# Minibinder mutations against a Caudoviricetes helix-turn-helix DNA binding domain protein

Target sequence: MTCTECGRSAVARNLCGTCYSRISTRQKAYGRWESRYVPAEPVREHLQALRAAGVDNKTLMDAGVHRTAITYLLYGRGGKPPSQSILRATADKILAVPVPHDQFEYTNAAVSVVAVGTARRLRALVAYGYPQRDLCARIGQSTGWCSDVVTGRSEHVTASSARAVADLFTQLQMVPGTDRRARRRAKARGWLPPLAWDEDRIDDPTYEPEVVQTPRTPEDDFTDFEYLISSGVGVEAACARLGLAPNSLKRKYERHGRRVPAALVPVAWRQRTVAS

Starting binder: PSEEEELRERVSQMIDRDLGVYPQYAELLEILREVARRTPPERVEEELRRRGRGFPEHVVKNLIRYHRILWAEVRR

In silico complex, binder last:
């Protein structure tokens, strides 16, 4: 490389050290000096923070950062270490991408975030009785987008999409949906309804809520209780073996439209009146 | 009869309608229903935490939020 001003070996901007110093000093003296280059280290640190937070190259390219600039900044070029300087225009684009602290704190619609919490929330609402198609419509997304998120094909979503789904989840998580087909399909897939999820951990990919593989049904309790009573076990002992309070079991019969066994009524009544 | 007592009864009835949706949490929902009916709304969290000992903390926390949402709904 040779200096474009004097022909000696160039050290920066196609200028030798002497010519670079002279030209730089003149531009600074006019109060209009704006270096085309800035130190790379702060920009590299910011880029590393973005990558550690799960921001992918696609998000950076959508912000106008060329793929080669990412590679050169992190790894260098042609076996050489990364340069100590970077173009100001490129630095500005990288630095303009905020590091997510909480995926819901940003108003920047272009920032990409991990989709796992969004997928979990959509699945949970389907399990709660909301058809997936209706959820798509409510958040303003295509059915294809929703399918890609729910199935896990999309590993990332925009922050605005994640916020829209989180807002919808907050709105609907305590209002039962009415679609039995959605509930049955979600149950067949093992999708967990909203109450099963810890809101503080639903966005953590390593979190798995406890799942009961063979949950007892109310019918199991009724069958076992009736068997124990017919076998001569006392009501309080039978309830204790099943891990149920007598009043709770009576209410379970009533809630499921079953005739409450006569032997259970006086015992459940005594338990209720003692609580006063 | 106090307006608050009527609203508490309405919240309790709304909770009752959801009992069949969550059979795995029916016992805790029954506790919440009783607490919501008998307790001023500002004390429901304290009472549910007290009676909800032995249940997963995140489920109790979810039900506290559930009650707040229902209470806001009945007040408009």
């Amino acid at each position: 490389m040779t200096c474009t001003e004097c022909g000696r070996s160039a050290v920066a901007r196609n200028l030798c050290g002497t010519c670079y110093s002279r030209i730089s000093t003149r531009q600074k003296a006019y109060g209009r000096w704006e270096s085309r280059y800035v130190p790379a280290e702060p920009v590299r640190e910011h880029l590393q923070a973005l990558r550690a937070a799960g921001v992918d190259n696609k998000t950076l390219m959508d912000a106008g950062v060329h793929r080669t600039a990412i590679t050169y900044l992190l790894y260098g070029r042609g076996g050489k270490p990364p340069s100590q300087s970077i173009l100001r225009a490129t630095a500005d684009k990288i630095l303009a991408v905020p590091v997510p602290h909480d995926q819901f704190e940003y108003t920047n619609a272009a920032v990409s975030v991990v989709a796992v919490g969004t997928a979990r929330r959509l699945r949970a609402l389907v399990a709660y009785g909301y058809p997936q198609r209706d959820l798509c419509a409510r958040i303003g997304q295509s059915t294809g987008w929703c399918s890609d998120v729910v199935t896990g094909r999309s590993e990332h979503v925009t922050a605005s999409s994640a916020r829209a789904v989180a807002d919808l989840f907050t709105q609907l998580q305590m209002v039962p949906g009415t679609d039995r087909r959605a509930r049955r399909r979600a149950k067949a897939r093992g999708w967990l309804p909203p109450l099963a999820w810890d809101e503080d951990r639903i966005d953590d990919p390593t979190y798995e809520p406890e799942v009961v593989q063979t949950p007892r049904t109310p019918e199991d309790d009724f069958t076992d209780f009736e068997y124990l009573i017919s076998s001569g076990v006392g009501v309080e002992a039978a309830c204790a073996r099943l891990g149920l309070a007598p009043n709770s079991l009576k209410r379970k019969y009533e809630r499921h439209g079953r005739r409450v066994p006569a032997a259970l009524v006086p015992v459940a009544w005594r338990q209720r009146t003692v609580a006063s | 009869p106090s307006e608050e007592e009527e609203l508490r009864e309405r919240v309790s009835q709304m909770i009752d309608r959801d009992l069949g949706v969550y059979p795995q949490y029916a016992e805790l929902l029954e506790i919440l229903r009783e607490v919501a009916r008998r307790t001023p709304p500002e004390r429901v969290e304290e009472e549910l935490r007290r009676r909800g000992r032995g249940f997963p903390e995140h489920v109790v926390k979810n039900l506290i939020r559930y009650h707040r949402i229902l209470w806001a709904e009945v007040r408009r």

The target is a helix-turn-helix DNA binding domain protein from Caudoviricetes. The 76-residue binder initially uses helix 1, the following loop and helix 4 to cover a largely nonpolar patch (target Tyr128, Met174, Pro176, Pro193 and Leu195) beside an acidic stretch (target Asp198, Glu199 and Asp200).

Every structure here, and every gain, loss or tie, is a computational estimate rather than a measurement. All mutations are in the binder, and each variant is compared with the template, meaning the best design so far.

## Thr39→Leu and Ile69→Arg

Together these mutations are predicted to boost binding. On helix 4, Ile69 lies against target Met174, whereas Arg69, in a shifted pose, reaches Thr170 and forms a salt bridge with Glu199. A positive charge plausibly suits this acidic edge. Loop position 39 has no lasting target contact either way, but its contribution cannot be separated. Both mutations enter the template.

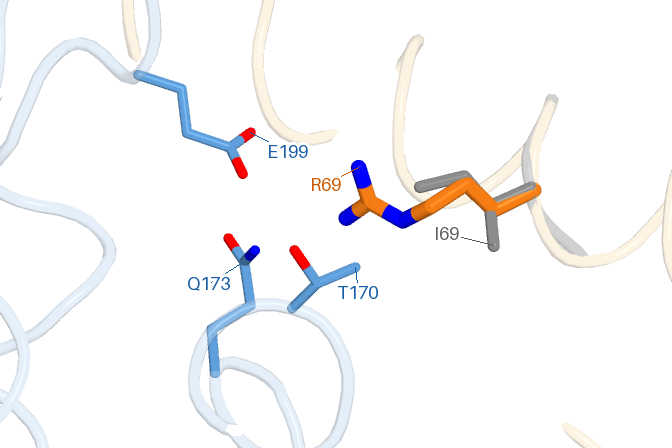
Ile69→Arg near target Thr170, Gln173 and Glu199, with the old side chain gray, the new one orange and target residues blue. Only one of the repeated predictions is pictured each time, with dashes for its possible hydrogen bonds; some don't hold up in repeat predictions, and the text doesn't count them.

## Leu19→Ile and Glu73→Met

Predicted binding gets a boost from this pair. Leu19 on helix 1 touches target Met174 and Ile19 does not, while on helix 4 Met73 makes a contact with Met174 that Glu73 lacks. A flexible, nonpolar side chain is a reasonable partner for methionine, though the pose also shifts and the credit is uncertain. Both are carried forward.

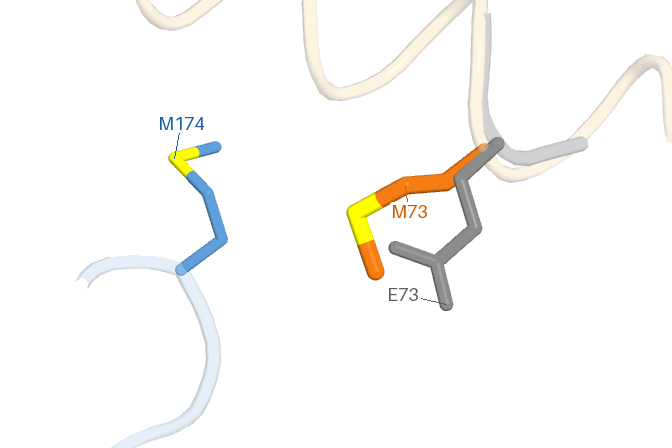
Glu73→Met beside target Met174.

## Val21→Glu and Arg69→Glu

This variant is predicted to diminish binding sharply, and it has no reliably modelled position on the target. In the template, Val21 on helix 1 rests against target Tyr128 and Pro193, while Arg69 touches Met174, hydrogen-bonds to Gln173 and pairs with Glu199. Putting one carboxylate against nonpolar rings and another near an acid could each be costly. Neither is kept.

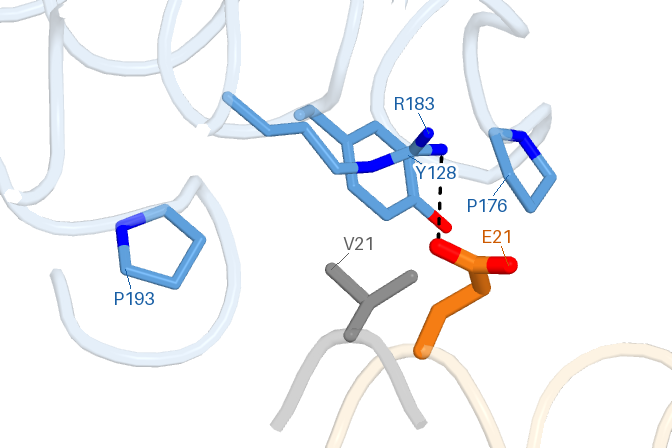
Val21→Glu with target Tyr128, Pro176, Arg183 and Pro193.

## Leu29→Ile and Leu63→Asn

The prediction here is diminished binding. Position 29 on helix 2 only grazes target Leu195 with either side chain. Leu63 on helix 4 sits against Leu195, but the polar Asn63 hardly reaches it, and binder Tyr25 loses its contact there too. Thinner hydrophobic cover for Leu195 is the likely cost, and the template stays.

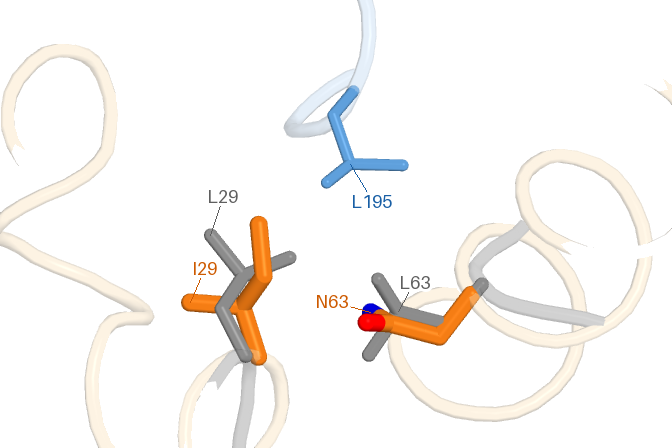
Leu63→Asn and Leu29→Ile around target Leu195.

## Pro23→Met and Arg69→Asn

These mutations are predicted to diminish binding greatly. Unlike Pro23 in the loop, Met23 reaches the target, at Asp224, Tyr227 and Leu228. Asn69 still touches Met174 but loses arginine's links to Gln173 and Glu199. Those losses may outweigh the new contacts, or removing proline may unsettle the loop. The pair is dropped.

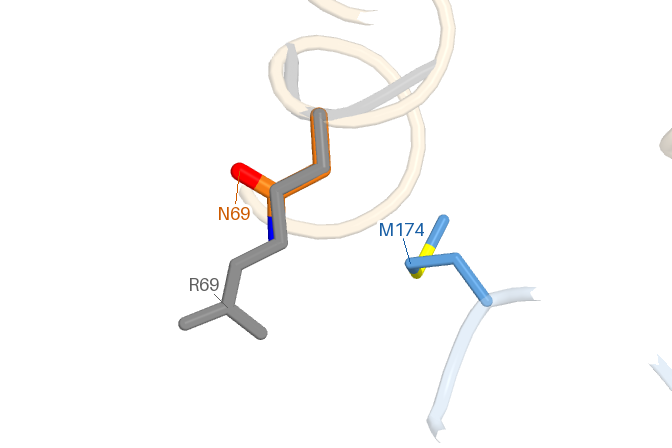
Arg69→Asn next to target Met174.

## Asp18→Val and Gln24→Asn

Predicted binding is essentially unchanged. As the pose shifts, position 18 on helix 1 trades aspartate's hydrogen bond to target Tyr128 for a valine contact with Pro176. In the loop, Gln24 skims target Val212 and Thr214, while Asn24 settles against Val212 and Pro215. The exchanges seem to balance, and neither is adopted.

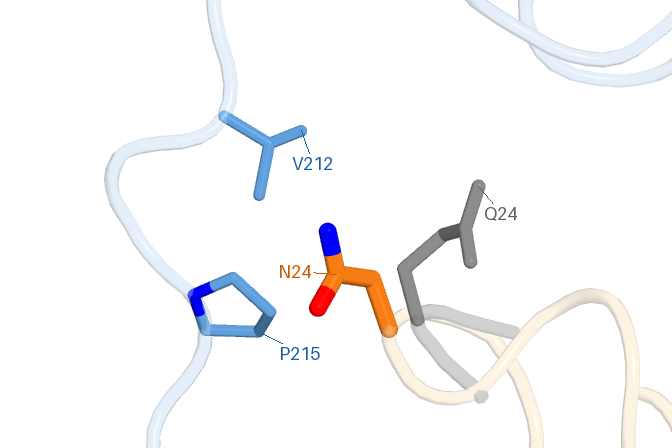
Gln24→Asn with target Val212 and Pro215.

## Asp18→Phe

On its own, this mutation is predicted to boost binding. Phe18 gives up the hydrogen bond to target Tyr128 and lies across Met174 and Pro176. Nearby, binder Arg17 gains a contact with Val175, and binder Val21 with Pro176. The ring probably buries more of this nonpolar surface than aspartate or valine can. Phe18 joins the template.

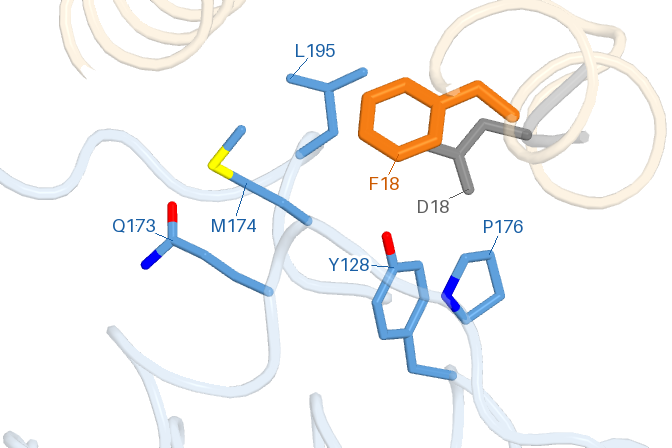
Asp18→Phe among target Tyr128, Gln173, Met174, Pro176 and Leu195.

## Tyr22→Trp

Binding is predicted to diminish steeply with this single change. Tyr22 in the loop touches target Tyr128, Pro193 and Leu195, and hydrogen-bonds to the Leu195 backbone. Trp22 keeps Tyr128 and Pro193 and adds Ala127, but loses Leu195 entirely, while binder Arg17 lets go of target residues 174 to 176. Tyrosine's size and hydroxyl appear to fit better, so it stays.

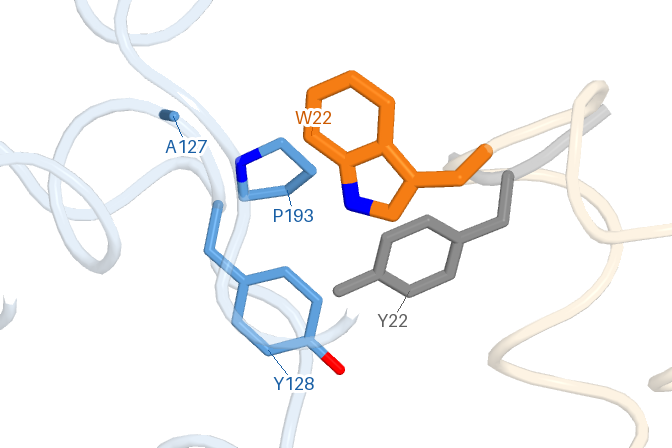
Tyr22→Trp with target Ala127, Tyr128 and Pro193.

## Ser12→Ala

No real change in binding is predicted. Neither side chain at this helix 1 position consistently meets the target. Elsewhere, binder Arg17 loses its contacts and Arg69 regains its salt bridge to target Glu199, with no apparent net effect. Ser12 remains.

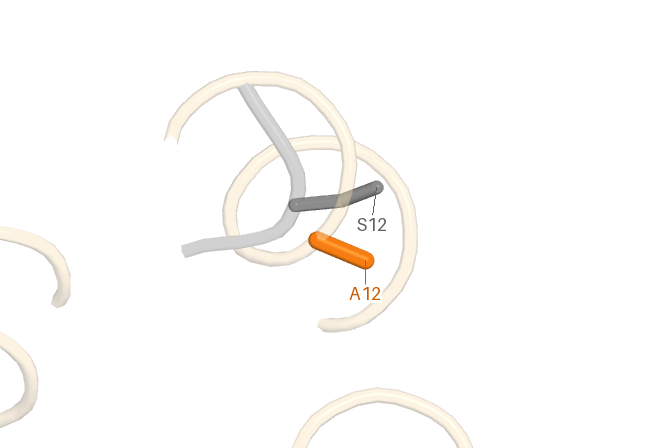
Ser12→Ala, with no target residue close enough to show.

## Glu30→Leu

This mutation is predicted to be neutral for binding. Position 30 on helix 2 is off the interface before and after, so the added hydrophobicity has no target surface to cover. It is not kept.

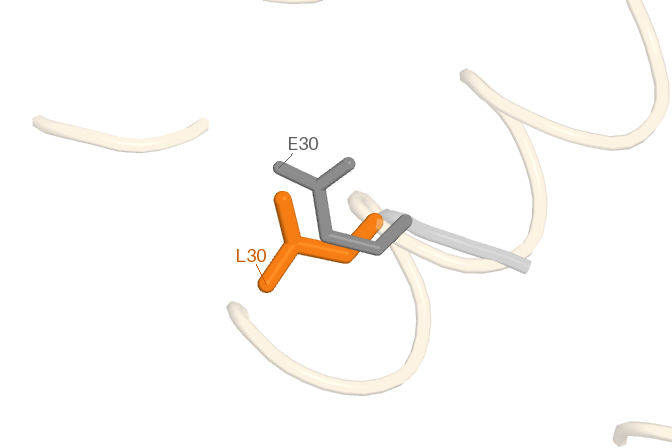
Glu30→Leu, with no target residue in range.

## Val35→Ile

Predicted binding holds level. Both residues sit on helix 2 without a persistent target contact, and the extra carbon leaves the interface as it is. The template keeps Val35.

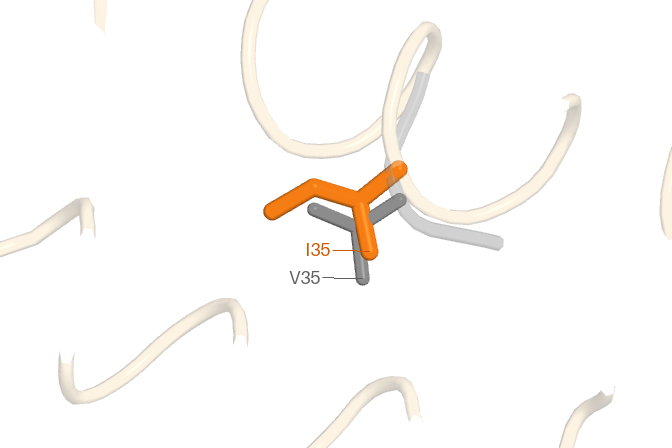
Val35→Ile, with no target residue nearby.

## Phe18→Met and Val21→Gln

The pair is predicted to leave binding about where it is. Met18 retains phenylalanine's contact with target Met174 but not with Pro176. Gln21 touches Tyr128 and Pro176 as valine does, and adds a hydrogen bond to Arg183, which may offset the loss. Neither is carried forward.

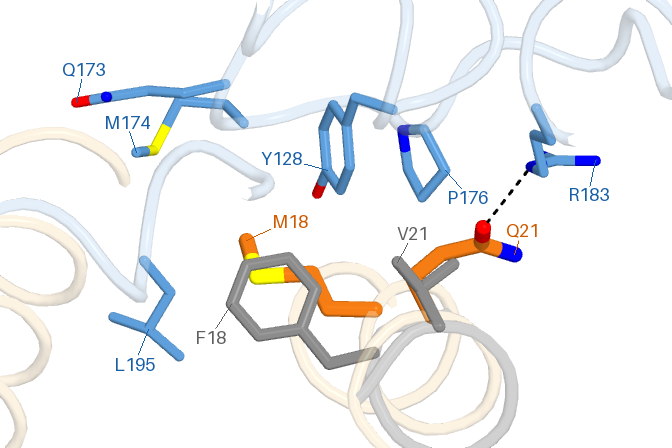
Phe18→Met and Val21→Gln with target Tyr128, Gln173, Met174, Pro176, Arg183 and Leu195.

## Lys61→Val and Tyr66→His

These helix 4 mutations are predicted to diminish binding severely. Lys61 forms salt bridges with target Asp198 and Asp200, while Val61 has no lasting contact. His66 still touches Gln173 and Met174, but lacks tyrosine's hydrogen bond to Gln173 and its reach to Leu195. Either loss could be responsible, and both mutations are discarded.

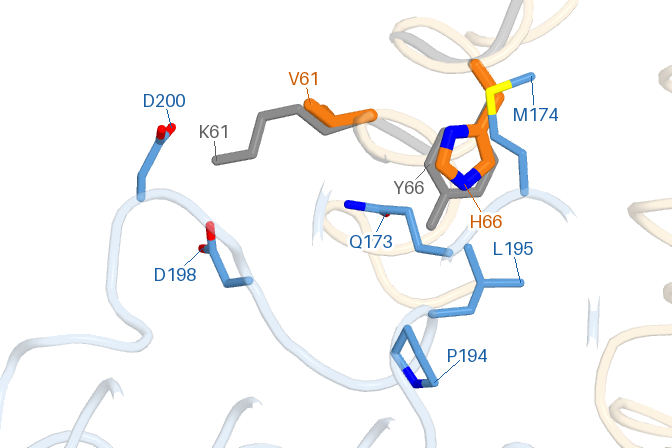
Tyr66→His and Lys61→Val with target Gln173, Met174, Pro194, Leu195, Asp198 and Asp200.

## Tyr66→Ile and Arg69→Ile

Here the modelled binding is much diminished. Like histidine, Ile66 keeps target Gln173 and Met174 but loses the hydrogen bond and Leu195. Ile69 retains arginine's Met174 contact and adds Thr170, without the charge, and binder Arg65 loses its salt bridge to Asp200. The repeated pattern suggests that Tyr66 matters, though it is never changed alone. The template stands.

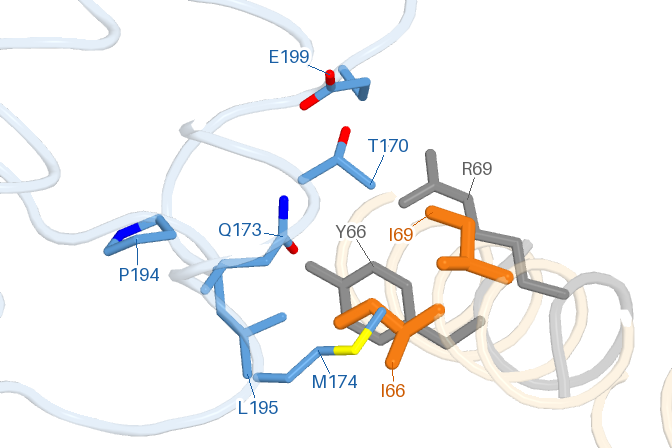
Tyr66→Ile and Arg69→Ile with target Thr170, Gln173, Met174, Pro194, Leu195 and Glu199.

## Val21→Ile and Asn62→Val

This combination is predicted to diminish binding by a wide margin. Ile21 keeps valine's contacts and extends to target Arg183 and Pro193. On helix 4, Val62 still touches Leu195 but cannot make asparagine's hydrogen bonds to the backbone of Leu195 and Trp197. Leaving those backbone groups unpaired is the likelier cause, although crowding by Ile21 is possible. Neither is retained.

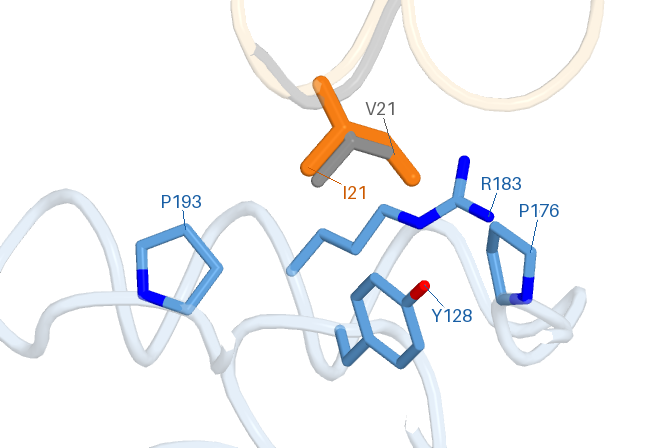
Val21→Ile with target Tyr128, Pro176, Arg183 and Pro193.

## Phe18→Lys and Lys61→Gln

Predicted binding diminishes drastically, and the binder cannot be placed with confidence. Lys18 puts a charge where phenylalanine covers target Met174 and Pro176, and neutral Gln61 cannot form salt bridges with Asp198 and Asp200. Since earlier templates tolerate aspartate at 18, the lost charge at 61 may be a substantial part of the cost. Both are set aside.

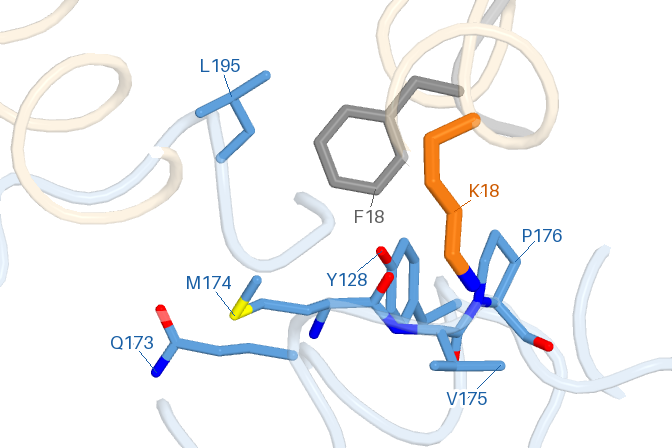
Phe18→Lys, overlaid on the template's pose, with target Tyr128, Gln173, Met174, Val175, Pro176 and Leu195.

## The final design and what the target wants

The best design overall carries Asp18→Phe, Leu19→Ile, Thr39→Leu, Ile69→Arg and Glu73→Met. It is predicted to bind far better than the starting binder, with a confidently modelled interface.

Final sequence: PSEEEELRERVSQMIDRFIGVYPQYAELLEILREVARRLPPERVEEELRRRGRGFPEHVVKNLIRYHRRLWAMVRR

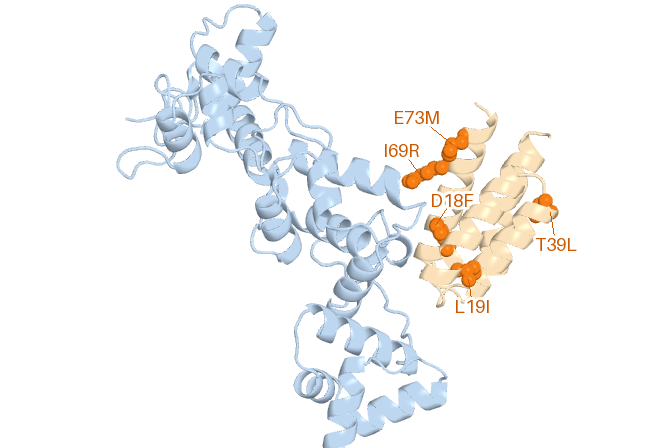
The final complex, with the target pale blue, the binder pale orange and side chains that differ from the start as orange spheres.

The predictions favor nonpolar cover for target Met174, Pro176 and Leu195. The clearest gain is phenylalanine at binder position 18, and Leu63, Tyr25, Val59 and Leu70 also lie on this patch. Position 21 accepts valine, or glutamine when paired with Met18. Tyr22 and, less certainly, Tyr66 are favored for combining ring contacts with a hydrogen bond.

Along the adjoining target loop, the models favor backbone hydrogen bonds from binder Asn62 and His58, and positive charge from Lys61 and Arg65 facing Asp198 and Asp200. Arginine is also preferred at 69, although its salt bridge to Glu199 comes and goes and is absent from the final model.

The predictions argue against tryptophan at 22. On the evidence of paired mutations, they also disfavor acids at 21 and 69, lysine at 18, asparagine at 63, and giving up Lys61, Asn62, Tyr66 or Arg69. The mutations tried away from the interface at 12, 30 and 35 make no appreciable predicted difference.